The target is a putative pterin-4-alpha-carbinolamine dehydratase from the bacterium Colwellia psychrerythraea. Its site spans a helix bearing both charged and nonpolar side chains, a largely hydrophobic stretch of strand, and the adjoining loops. The binder is a nanobody, numbered sequentially along its chain rather than by an antibody convention.

Target sequence: MTVQSNNKLASQVCEACHVDAPKVSDEELKELIGLIPDWVPQVRDNVMMLEREYKFKNYKLAWAFANKVSELAESEFHHPSILLEWGKVTVTWWTHSIGGLHKNDFICAAKTDQLGD

Starting nanobody: QVQLVESGGGSVQAGGSLRLSCAASGNTSSIKSMGWFRQAPGKEREGVAALSIKYGLKYYADSVKGRFTVSLDNAKNTVYLQMNSLKPEDTALYYCAAVDEDLFTTILEPEKYDYWGQGTQVTVSA

Here is the predicted structure of the unmutated complex.
Amino acid sequence: MTVQSNNKLASQVCEACHVDAPKVSDEELKELIGLIPDWVPQVRDNVMMLEREYKFKNYKLAWAFANKVSELAESEFHHPSILLEWGKVTVTWWTHSIGGLHKNDFICAAKTDQLGD
Amino acid sequence: QVQLVESGGGSVQAGGSLRLSCAASGNTSSIKSMGWFRQAPGKEREGVAALSIKYGLKYYADSVKGRFTVSLDNAKNTVYLQMNSLKPEDTALYYCAAVDEDLFTTILEPEKYDYWGQGTQVTVSA
Repeated sequence: MTVQSNNKLASQVCEACHVDAPKVSDEELKELIGLIPDWVPQVRDNVMMLEREYKFKNYKLAWAFANKVSELAESEFHHPSILLEWGKVTVTWWTHSIGGLHKNDFICAAKTDQLGD
Repeated sequence: QVQLVESGGGSVQAGGSLRLSCAASGNTSSIKSMGWFRQAPGKEREGVAALSIKYGLKYYADSVKGRFTVSLDNAKNTVYLQMNSLKPEDTALYYCAAVDEDLFTTILEPEKYDYWGQGTQVTVSA
């Protein structure tokens, strides 16, 4: 079996992020966003976030996916918002302590991709 | 090769509203970010509101958040700035700007923009 996950982000481990950590630069954003093309950058109250919607046939399947995302968040000690709706889960990653995006958000977005296919 | 023409400026009493327009012409298909900037006498030019065309991101300076709204009409290649609840501190020459690059955290920095309009004056009286 050859599992060719070329998403190098998903193989990385989230780092501790202190309140003084710098946000990713625009140069870094351009590079990193290209590695997770299904994620859409969003800005809410001038805080940049990464967001993706996942669609499912029913609530039970959406709920199961939301639980997988929650388990990922606990294992990485980095937590997203998760909006669970009938047939849809919206996952949003950002780093609250810095009010923006850290490399951890991209790592976790890439790991979330692996959960959804 | 991109020309930007602002309109909609004028004089208004505090608490009033104005809507600025910025029509883009020329090679507009290459534009990826557009924004509104302003300069009051004795102050540096500052970002007011900007948008990323591809991602639909909208950014606002803290001083205008909740009062100003930036929007884009793709069909007319026109960016708008709806200014509500105007204050005397909003008095400035307002410029439209554009650039052929996706901007994110730097989208309100004037030095990142290549194309500029001539400006339209907004005056808010007490």

At the outset, the nanobody's CDR2 lies against the target's strand residues Pro41, Gln42, Val43 and Met48, while CDR3 meets the helix at Asp26, Leu29 and Lys30. Each mutant is made from the best design so far, called the parent sequence, and compared with it. All structures and outcomes here are computed predictions, and none is an experimental measurement.

## Proline at position 55

The first mutation changes tyrosine 55 to proline in CDR2, replacing a ring that rests on the target's Pro41. It is predicted to destabilize the complex, and the parent sequence stays. No reliable binding geometry emerges. Proline probably cannot cover the surface that the aromatic ring does, and it also restricts the backbone.

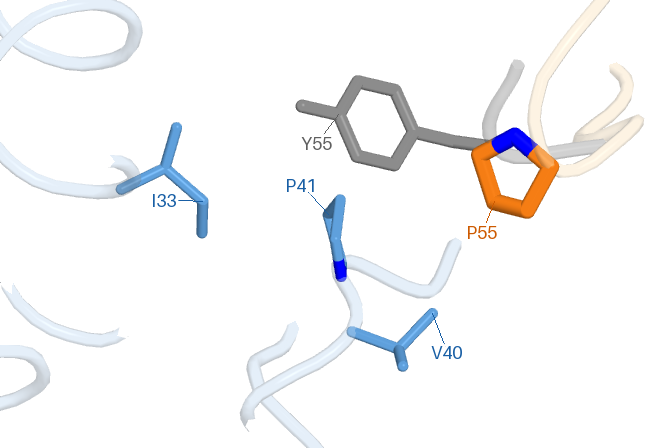
Tyrosine 55 to proline, overlaid on the parent's pose near target Ile33, Val40 and Pro41, with the old side chain gray, the new one orange and target residues blue. Only one of the repeated predictions is pictured each time, with dashes for its possible hydrogen bonds; a bond that most other predictions lack is treated as absent in the text.

## Phenylalanine at position 59

The binder's Tyr59, also in CDR2, lies against the target's Val43 and Met48. With tyrosine 59 to phenylalanine, the modelled interface improves, and this mutant becomes the parent sequence. The new ring touches Val43, though the Met48 contact drops away. These nonpolar neighbors may favor a side chain with no hydroxyl to desolvate.

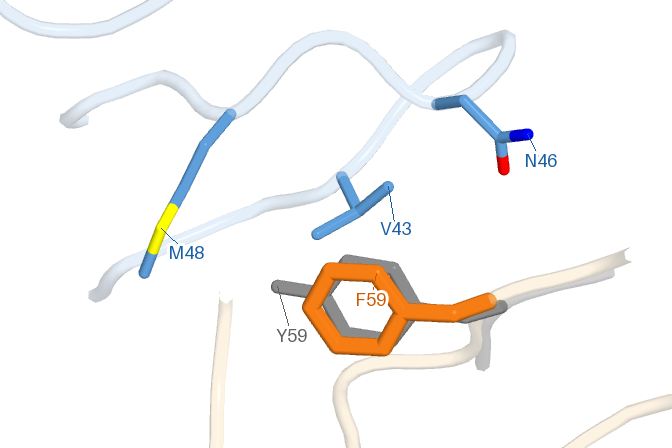
Tyrosine 59 to phenylalanine, with target Val43, Asn46 and Met48.

## Lysine at 57 with serine at 104

This mutant combines leucine 57 to lysine with phenylalanine 104 to serine. In the parent, Leu57 covers the target's Pro41, Gln42 and Val43. Phe104, in CDR3, sits against Asp26, Leu29, Ile33 and Met48, and its backbone hydrogen-bonds to Asp26.

The predicted effect is strongly negative, and the pair is discarded. The nanobody's placement becomes uncertain. Either a charge on the strand or the loss of a large hydrophobic group at the helix could be responsible, and the two cannot be separated.

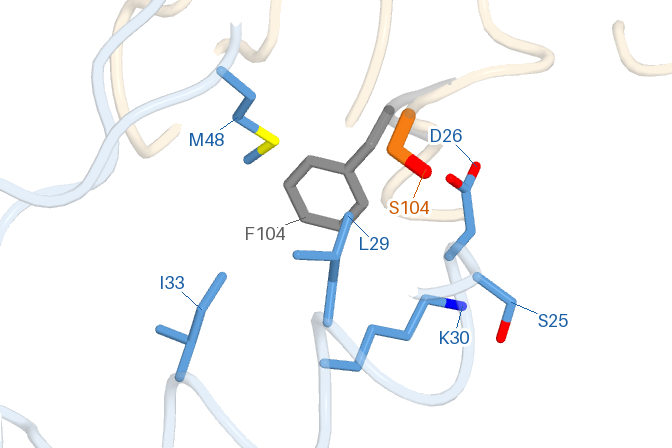
Phenylalanine 104 to serine, overlaid on the parent's pose among target Asp26, Leu29, Lys30, Ile33 and Met48.

## Proline at position 103

Leucine 103 to proline alters a CDR3 residue that only grazes the target's Asp26. The modelled interface deteriorates sharply, so leucine is retained. With no dependable pose and so little direct contact to lose, the likely cause is loop shape: proline may distort the neighboring backbone that binds Asp26.

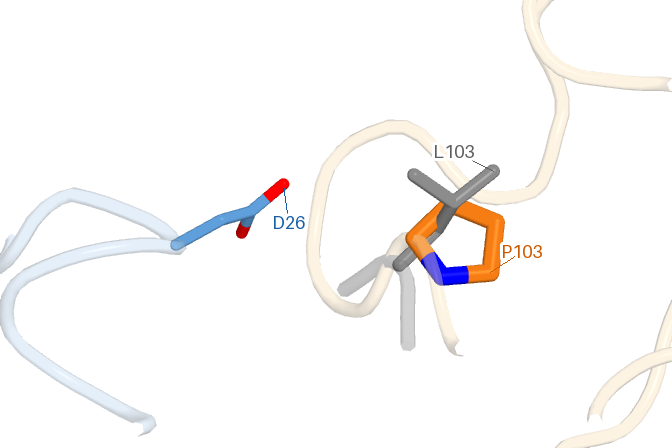
Leucine 103 to proline, beside target Asp26.

## Histidine at position 106

The binder's Thr106 hydrogen-bonds to the target's Asp26 through both backbone and side chain. Changing threonine 106 to histidine is predicted to be highly damaging and is not carried forward. The mutant finds no well-defined position on the target, perhaps because a rigid imidazole fits poorly so close to the aspartate.

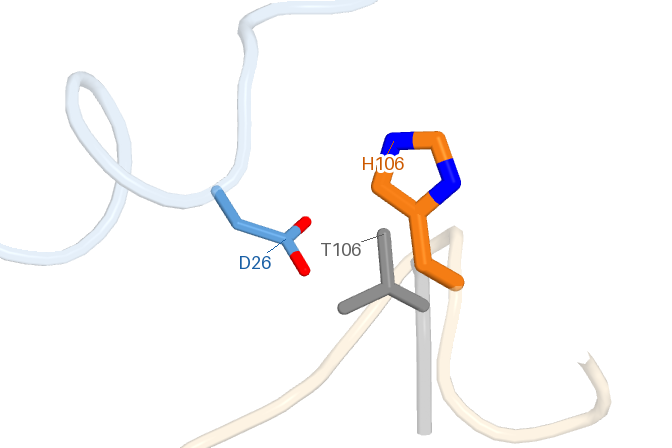
Threonine 106 to histidine, beside target Asp26.

## Glutamate at position 106

Threonine 106 to glutamate replaces the same hydrogen-bonding partner of Asp26 with an acid. The mutation is predicted to be tolerated, without gain, and the parent sequence stands. Glu106 keeps the backbone bond and lies against Asp26 despite their like charges, while the binder's Asp102 gains a backbone hydrogen bond to the target's Lys30. The threonine hydroxyl thus seems dispensable when the backbone bond survives.

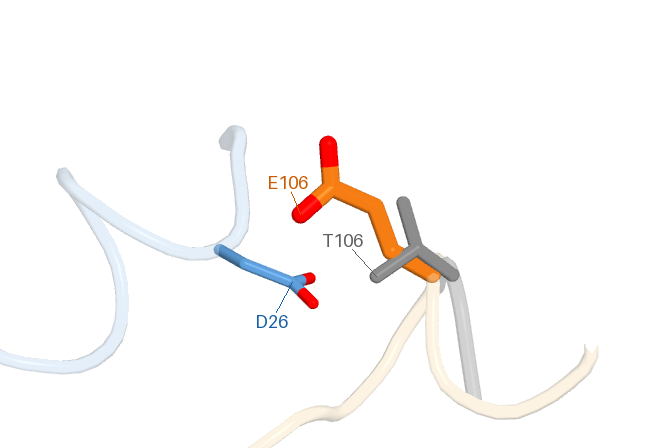
Threonine 106 to glutamate, beside target Asp26.

## Methionine at position 55

In the current parent, Tyr55 touches the target's Ile33 as well as Pro41. For tyrosine 55 to methionine, the predicted effect is negative, and tyrosine stays. The complex cannot be modelled with confidence. Hydrophobicity alone appears insufficient here, since a flexible chain lacks the flat face that an aromatic ring offers to a proline.

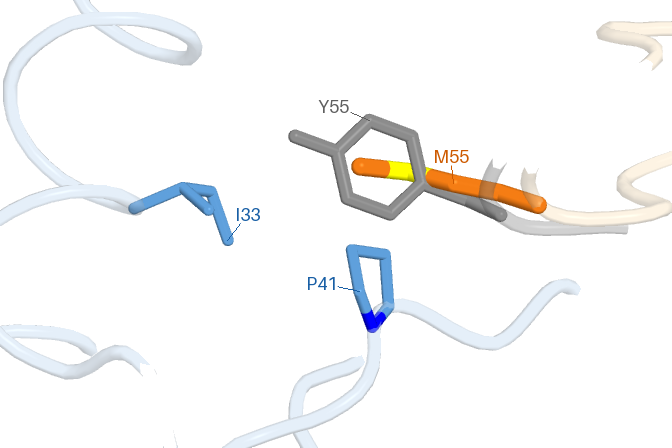
Tyrosine 55 to methionine, with target Ile33 and Pro41.

## Isoleucine at 58 with leucine at 104

Here lysine 58 to isoleucine accompanies phenylalanine 104 to leucine. The binder's Lys58 merely brushes the target's Val43, whereas Phe104 contacts Asp26, Leu29, Ile33 and Met48. Together the mutations are predicted to be neutral, and neither is adopted.

Ile58 remains peripheral. Leu104 keeps the backbone bond to Asp26 and the contacts with Leu29 and Met48, but no longer reaches Ile33. Elsewhere, the binder's Phe59 meets Met48 and its Asp102 forms a backbone bond to Lys30, while its Glu101 loses a salt bridge to that lysine. Gains and losses may roughly cancel.

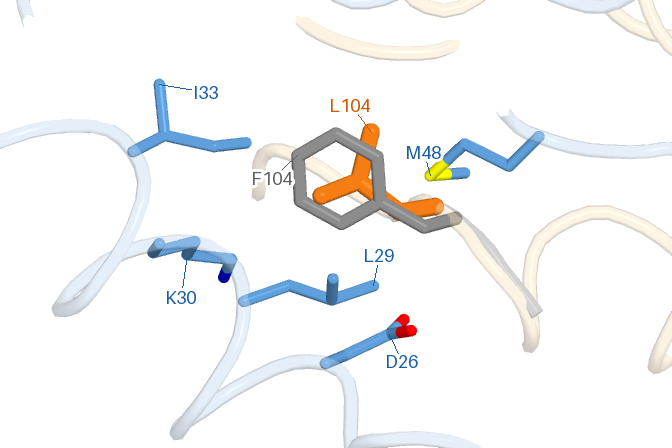
Phenylalanine 104 to leucine, among target Asp26, Leu29, Lys30, Ile33 and Met48.

## Arginine at position 105

Threonine 105 to arginine removes a CDR3 hydroxyl that, along with the residue's backbone, hydrogen-bonds to the target's Asp26. The modelled interface is essentially as good as before, and the parent is kept. Arg105 preserves the backbone bond and lies along the target's Lys23, where added packing may offset the lost hydroxyl and the nearness of two positive charges.

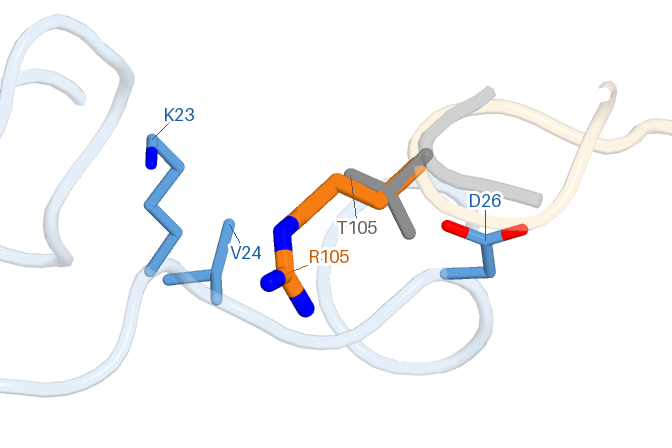
Threonine 105 to arginine, with target Lys23, Val24 and Asp26.

## Lysine at position 105

Threonine 105 to lysine puts a different base in place of the same partner of Asp26. This is predicted to destabilize the complex severely, and the mutant is dropped. It yields no trustworthy pose, so contacts do not explain the contrast with arginine. Possibly lysine's concentrated charge is harder to accommodate near the target's Lys23 than a delocalized guanidinium.

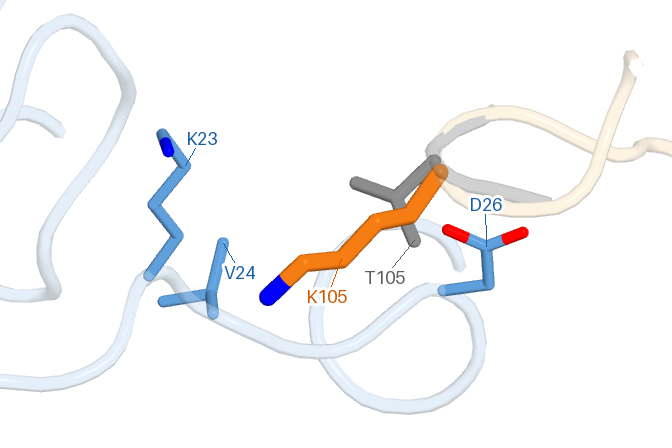
Threonine 105 to lysine, overlaid on the parent's pose near target Lys23, Val24 and Asp26.

## Phenylalanine at position 103

Leucine 103 to phenylalanine enlarges a side chain that makes only glancing contact with the target's Asp26. The predicted effect is negligible, leaving the parent in place. The ring is just as marginal to the interface, although the binder's Asp102 gains a backbone bond to Lys30. Another large nonpolar residue seems able to preserve the loop's shape.

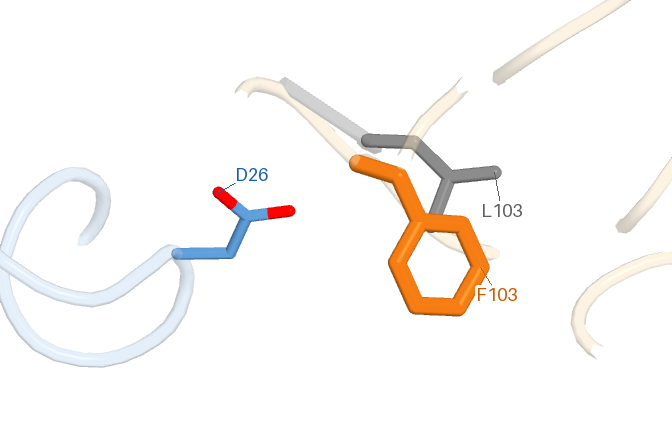
Leucine 103 to phenylalanine, beside target Asp26.

## Leucine at 52 with aspartate at 101

This mutant pairs serine 52 to leucine with glutamate 101 to aspartate. Ser52, in CDR2, has no persistent target contact. Glu101, in CDR3, forms a salt bridge with the target's Lys30 but also lies near the negatively charged Glu27. The combination is predicted to be advantageous, and both mutations enter the parent sequence.

Asp101 holds the salt bridge without the close approach to Glu27 in this model. Leu52 still makes no lasting target contact, and the binder's Phe59 regains Met48. Reduced repulsion or better internal support for CDR2 could each contribute, so neither mutation alone can be credited.

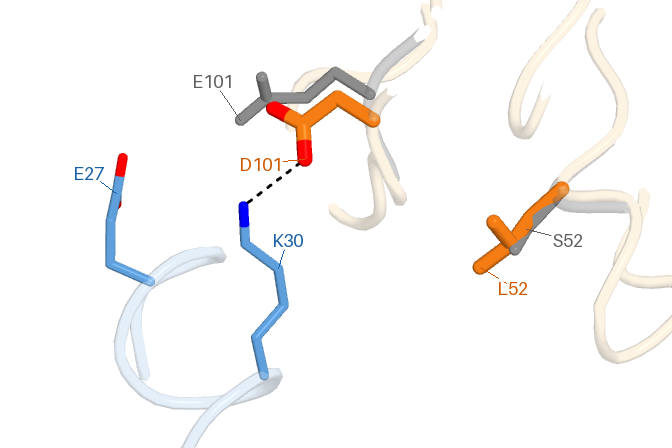
Glutamate 101 to aspartate and serine 52 to leucine, with target Glu27 and Lys30.

## Threonine at position 57

The binder's Leu57 lies across the target's Pro41, Gln42 and Val43. Leucine 57 to threonine is predicted to stabilize the complex and is carried forward. Thr57 hydrogen-bonds to the backbone of Pro41 and still touches Gln42. The nanobody's framework residue Asp62 gains a hydrogen bond to the target's Asn46, and its Phe104 trades Ile33 for Lys30. The benefit probably comes from satisfying an exposed backbone carbonyl, which leucine's side chain cannot do.

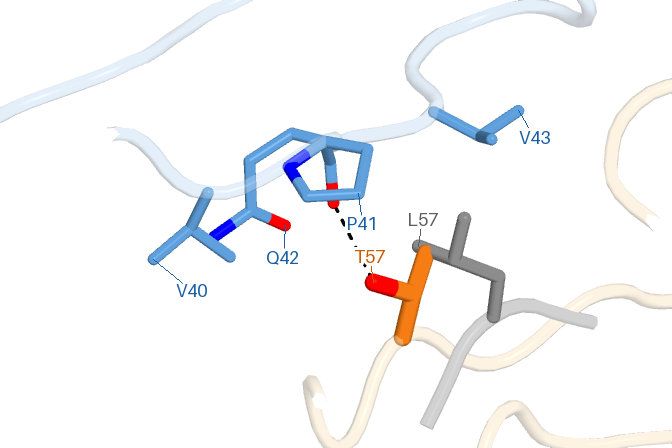
Leucine 57 to threonine, along target Val40, Pro41, Gln42 and Val43.

## Threonine at position 103

Leucine 103 to threonine places a small polar residue where the parent scarcely reaches the target's Asp26. The predicted effect is heavily negative, and leucine remains. No convincing bound arrangement is found. Direct contacts do not explain this, but the proline, phenylalanine and threonine mutants together suggest that CDR3 needs a bulky hydrophobic residue here to hold its shape.

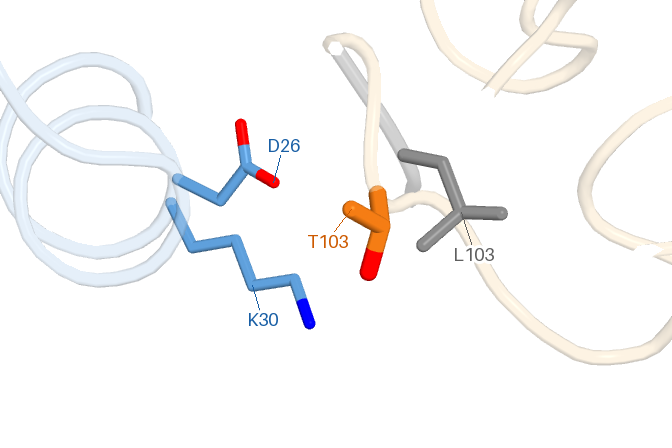
Leucine 103 to threonine, with target Asp26 and Lys30.

## Phenylalanine at position 55

Tyrosine 55 to phenylalanine takes the hydroxyl off a ring that now contacts the target's Ile33, Val40 and Pro41. It is predicted to be tolerated but brings no advantage, so the parent is unchanged. Phe55 keeps Ile33 and Pro41 and loses Val40, while the binder's Thr57 settles against Pro41. Set beside proline and methionine, this points to the aromatic ring as the feature that matters.

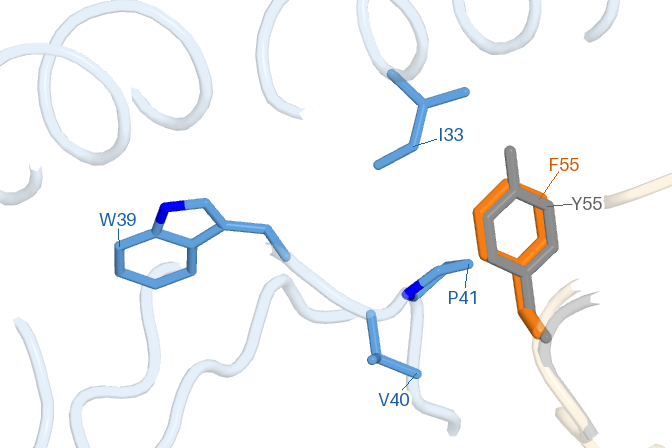
Tyrosine 55 to phenylalanine, with target Ile33, Trp39, Val40 and Pro41.

## Serine at position 105

Threonine 105 to serine trims a methyl group from a residue whose backbone and hydroxyl both bind the target's Asp26. The modelled interface neither improves nor deteriorates appreciably, and threonine stays. Serine reproduces those hydrogen bonds, so the methyl apparently adds little.

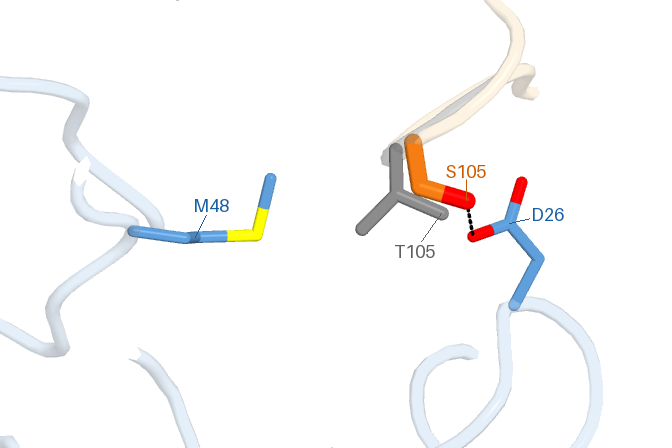
Threonine 105 to serine, with target Asp26 and Met48.

## Leucine at position 59

The parent's Phe59 rests on the target's Val43 and Met48. Phenylalanine 59 to leucine is predicted to make little difference and is not adopted. Leu59 touches Val43 but not Met48. Nonpolar contact with the valine seems sufficient, with or without a ring.

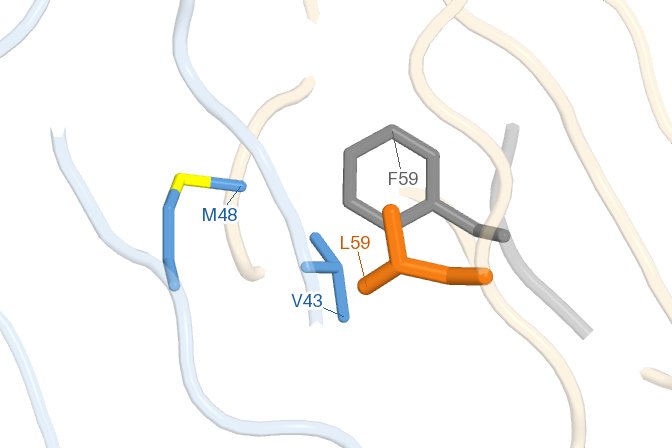
Phenylalanine 59 to leucine, with target Val43 and Met48.

## Tyrosine at position 105

Threonine 105 to tyrosine exchanges the short side chain bonded to the target's Asp26 for a large aromatic one. The predicted effect is positive, and the mutant becomes the parent sequence. Tyr105 keeps the backbone bond to Asp26, lies against the target's Lys23, Leu29 and Met48, and hydrogen-bonds to the backbone of the target's Leu101. The ring probably fills space that threonine and serine leave empty, without the positive charge of arginine or lysine.

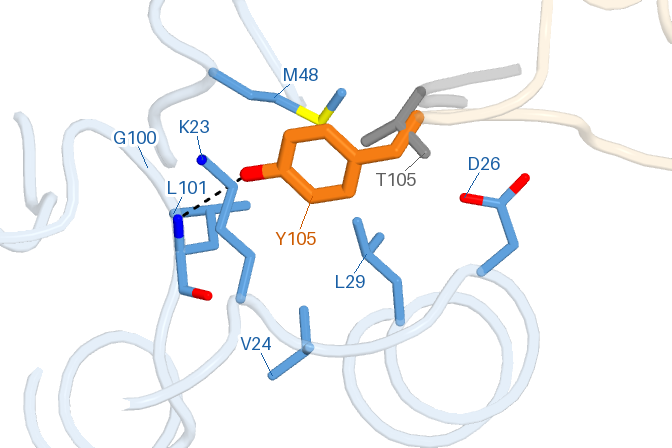
Threonine 105 to tyrosine, among target Lys23, Val24, Asp26, Leu29, Met48, Gly100 and Leu101.

## The resulting design and its site

The best design overall carries Leu52, Thr57, Phe59, Asp101 and Tyr105. Its interface is modelled with confidence and is predicted to be far better than that of the starting nanobody.

Final nanobody: QVQLVESGGGSVQAGGSLRLSCAASGNTSSIKSMGWFRQAPGKEREGVAALLIKYGTKFYADSVKGRFTVSLDNAKNTVYLQMNSLKPEDTALYYCAAVDDDLFYTILEPEKYDYWGQGTQVTVSA

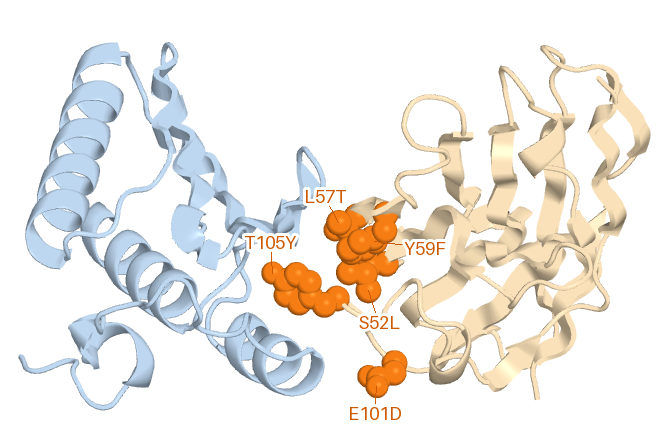
The final complex, with the target pale blue, the binder pale orange and side chains that differ from the start shown as orange spheres.

At the helix, the predictions favor a CDR3 whose backbone at positions 104 to 106 hydrogen-bonds to the target's Asp26. They favor a hydrophobic residue at 104 against Leu29 and Met48, tyrosine at 105, and threonine at 106, where glutamate is also tolerated. An acid at binder position 101 pairs with the target's Lys30, although even aspartate ends up near Glu27 in the final model. Position 103 appears to need leucine or phenylalanine despite its slight contact.

Along the strand, the predictions favor an aromatic ring at binder position 55 over the target's Pro41, threonine at 57 to bond with that proline's backbone, and phenylalanine or leucine at 59 against Val43. They argue against proline or methionine at 55, proline or threonine at 103, lysine at 105, histidine at 106, and the combination of lysine at 57 with serine at 104.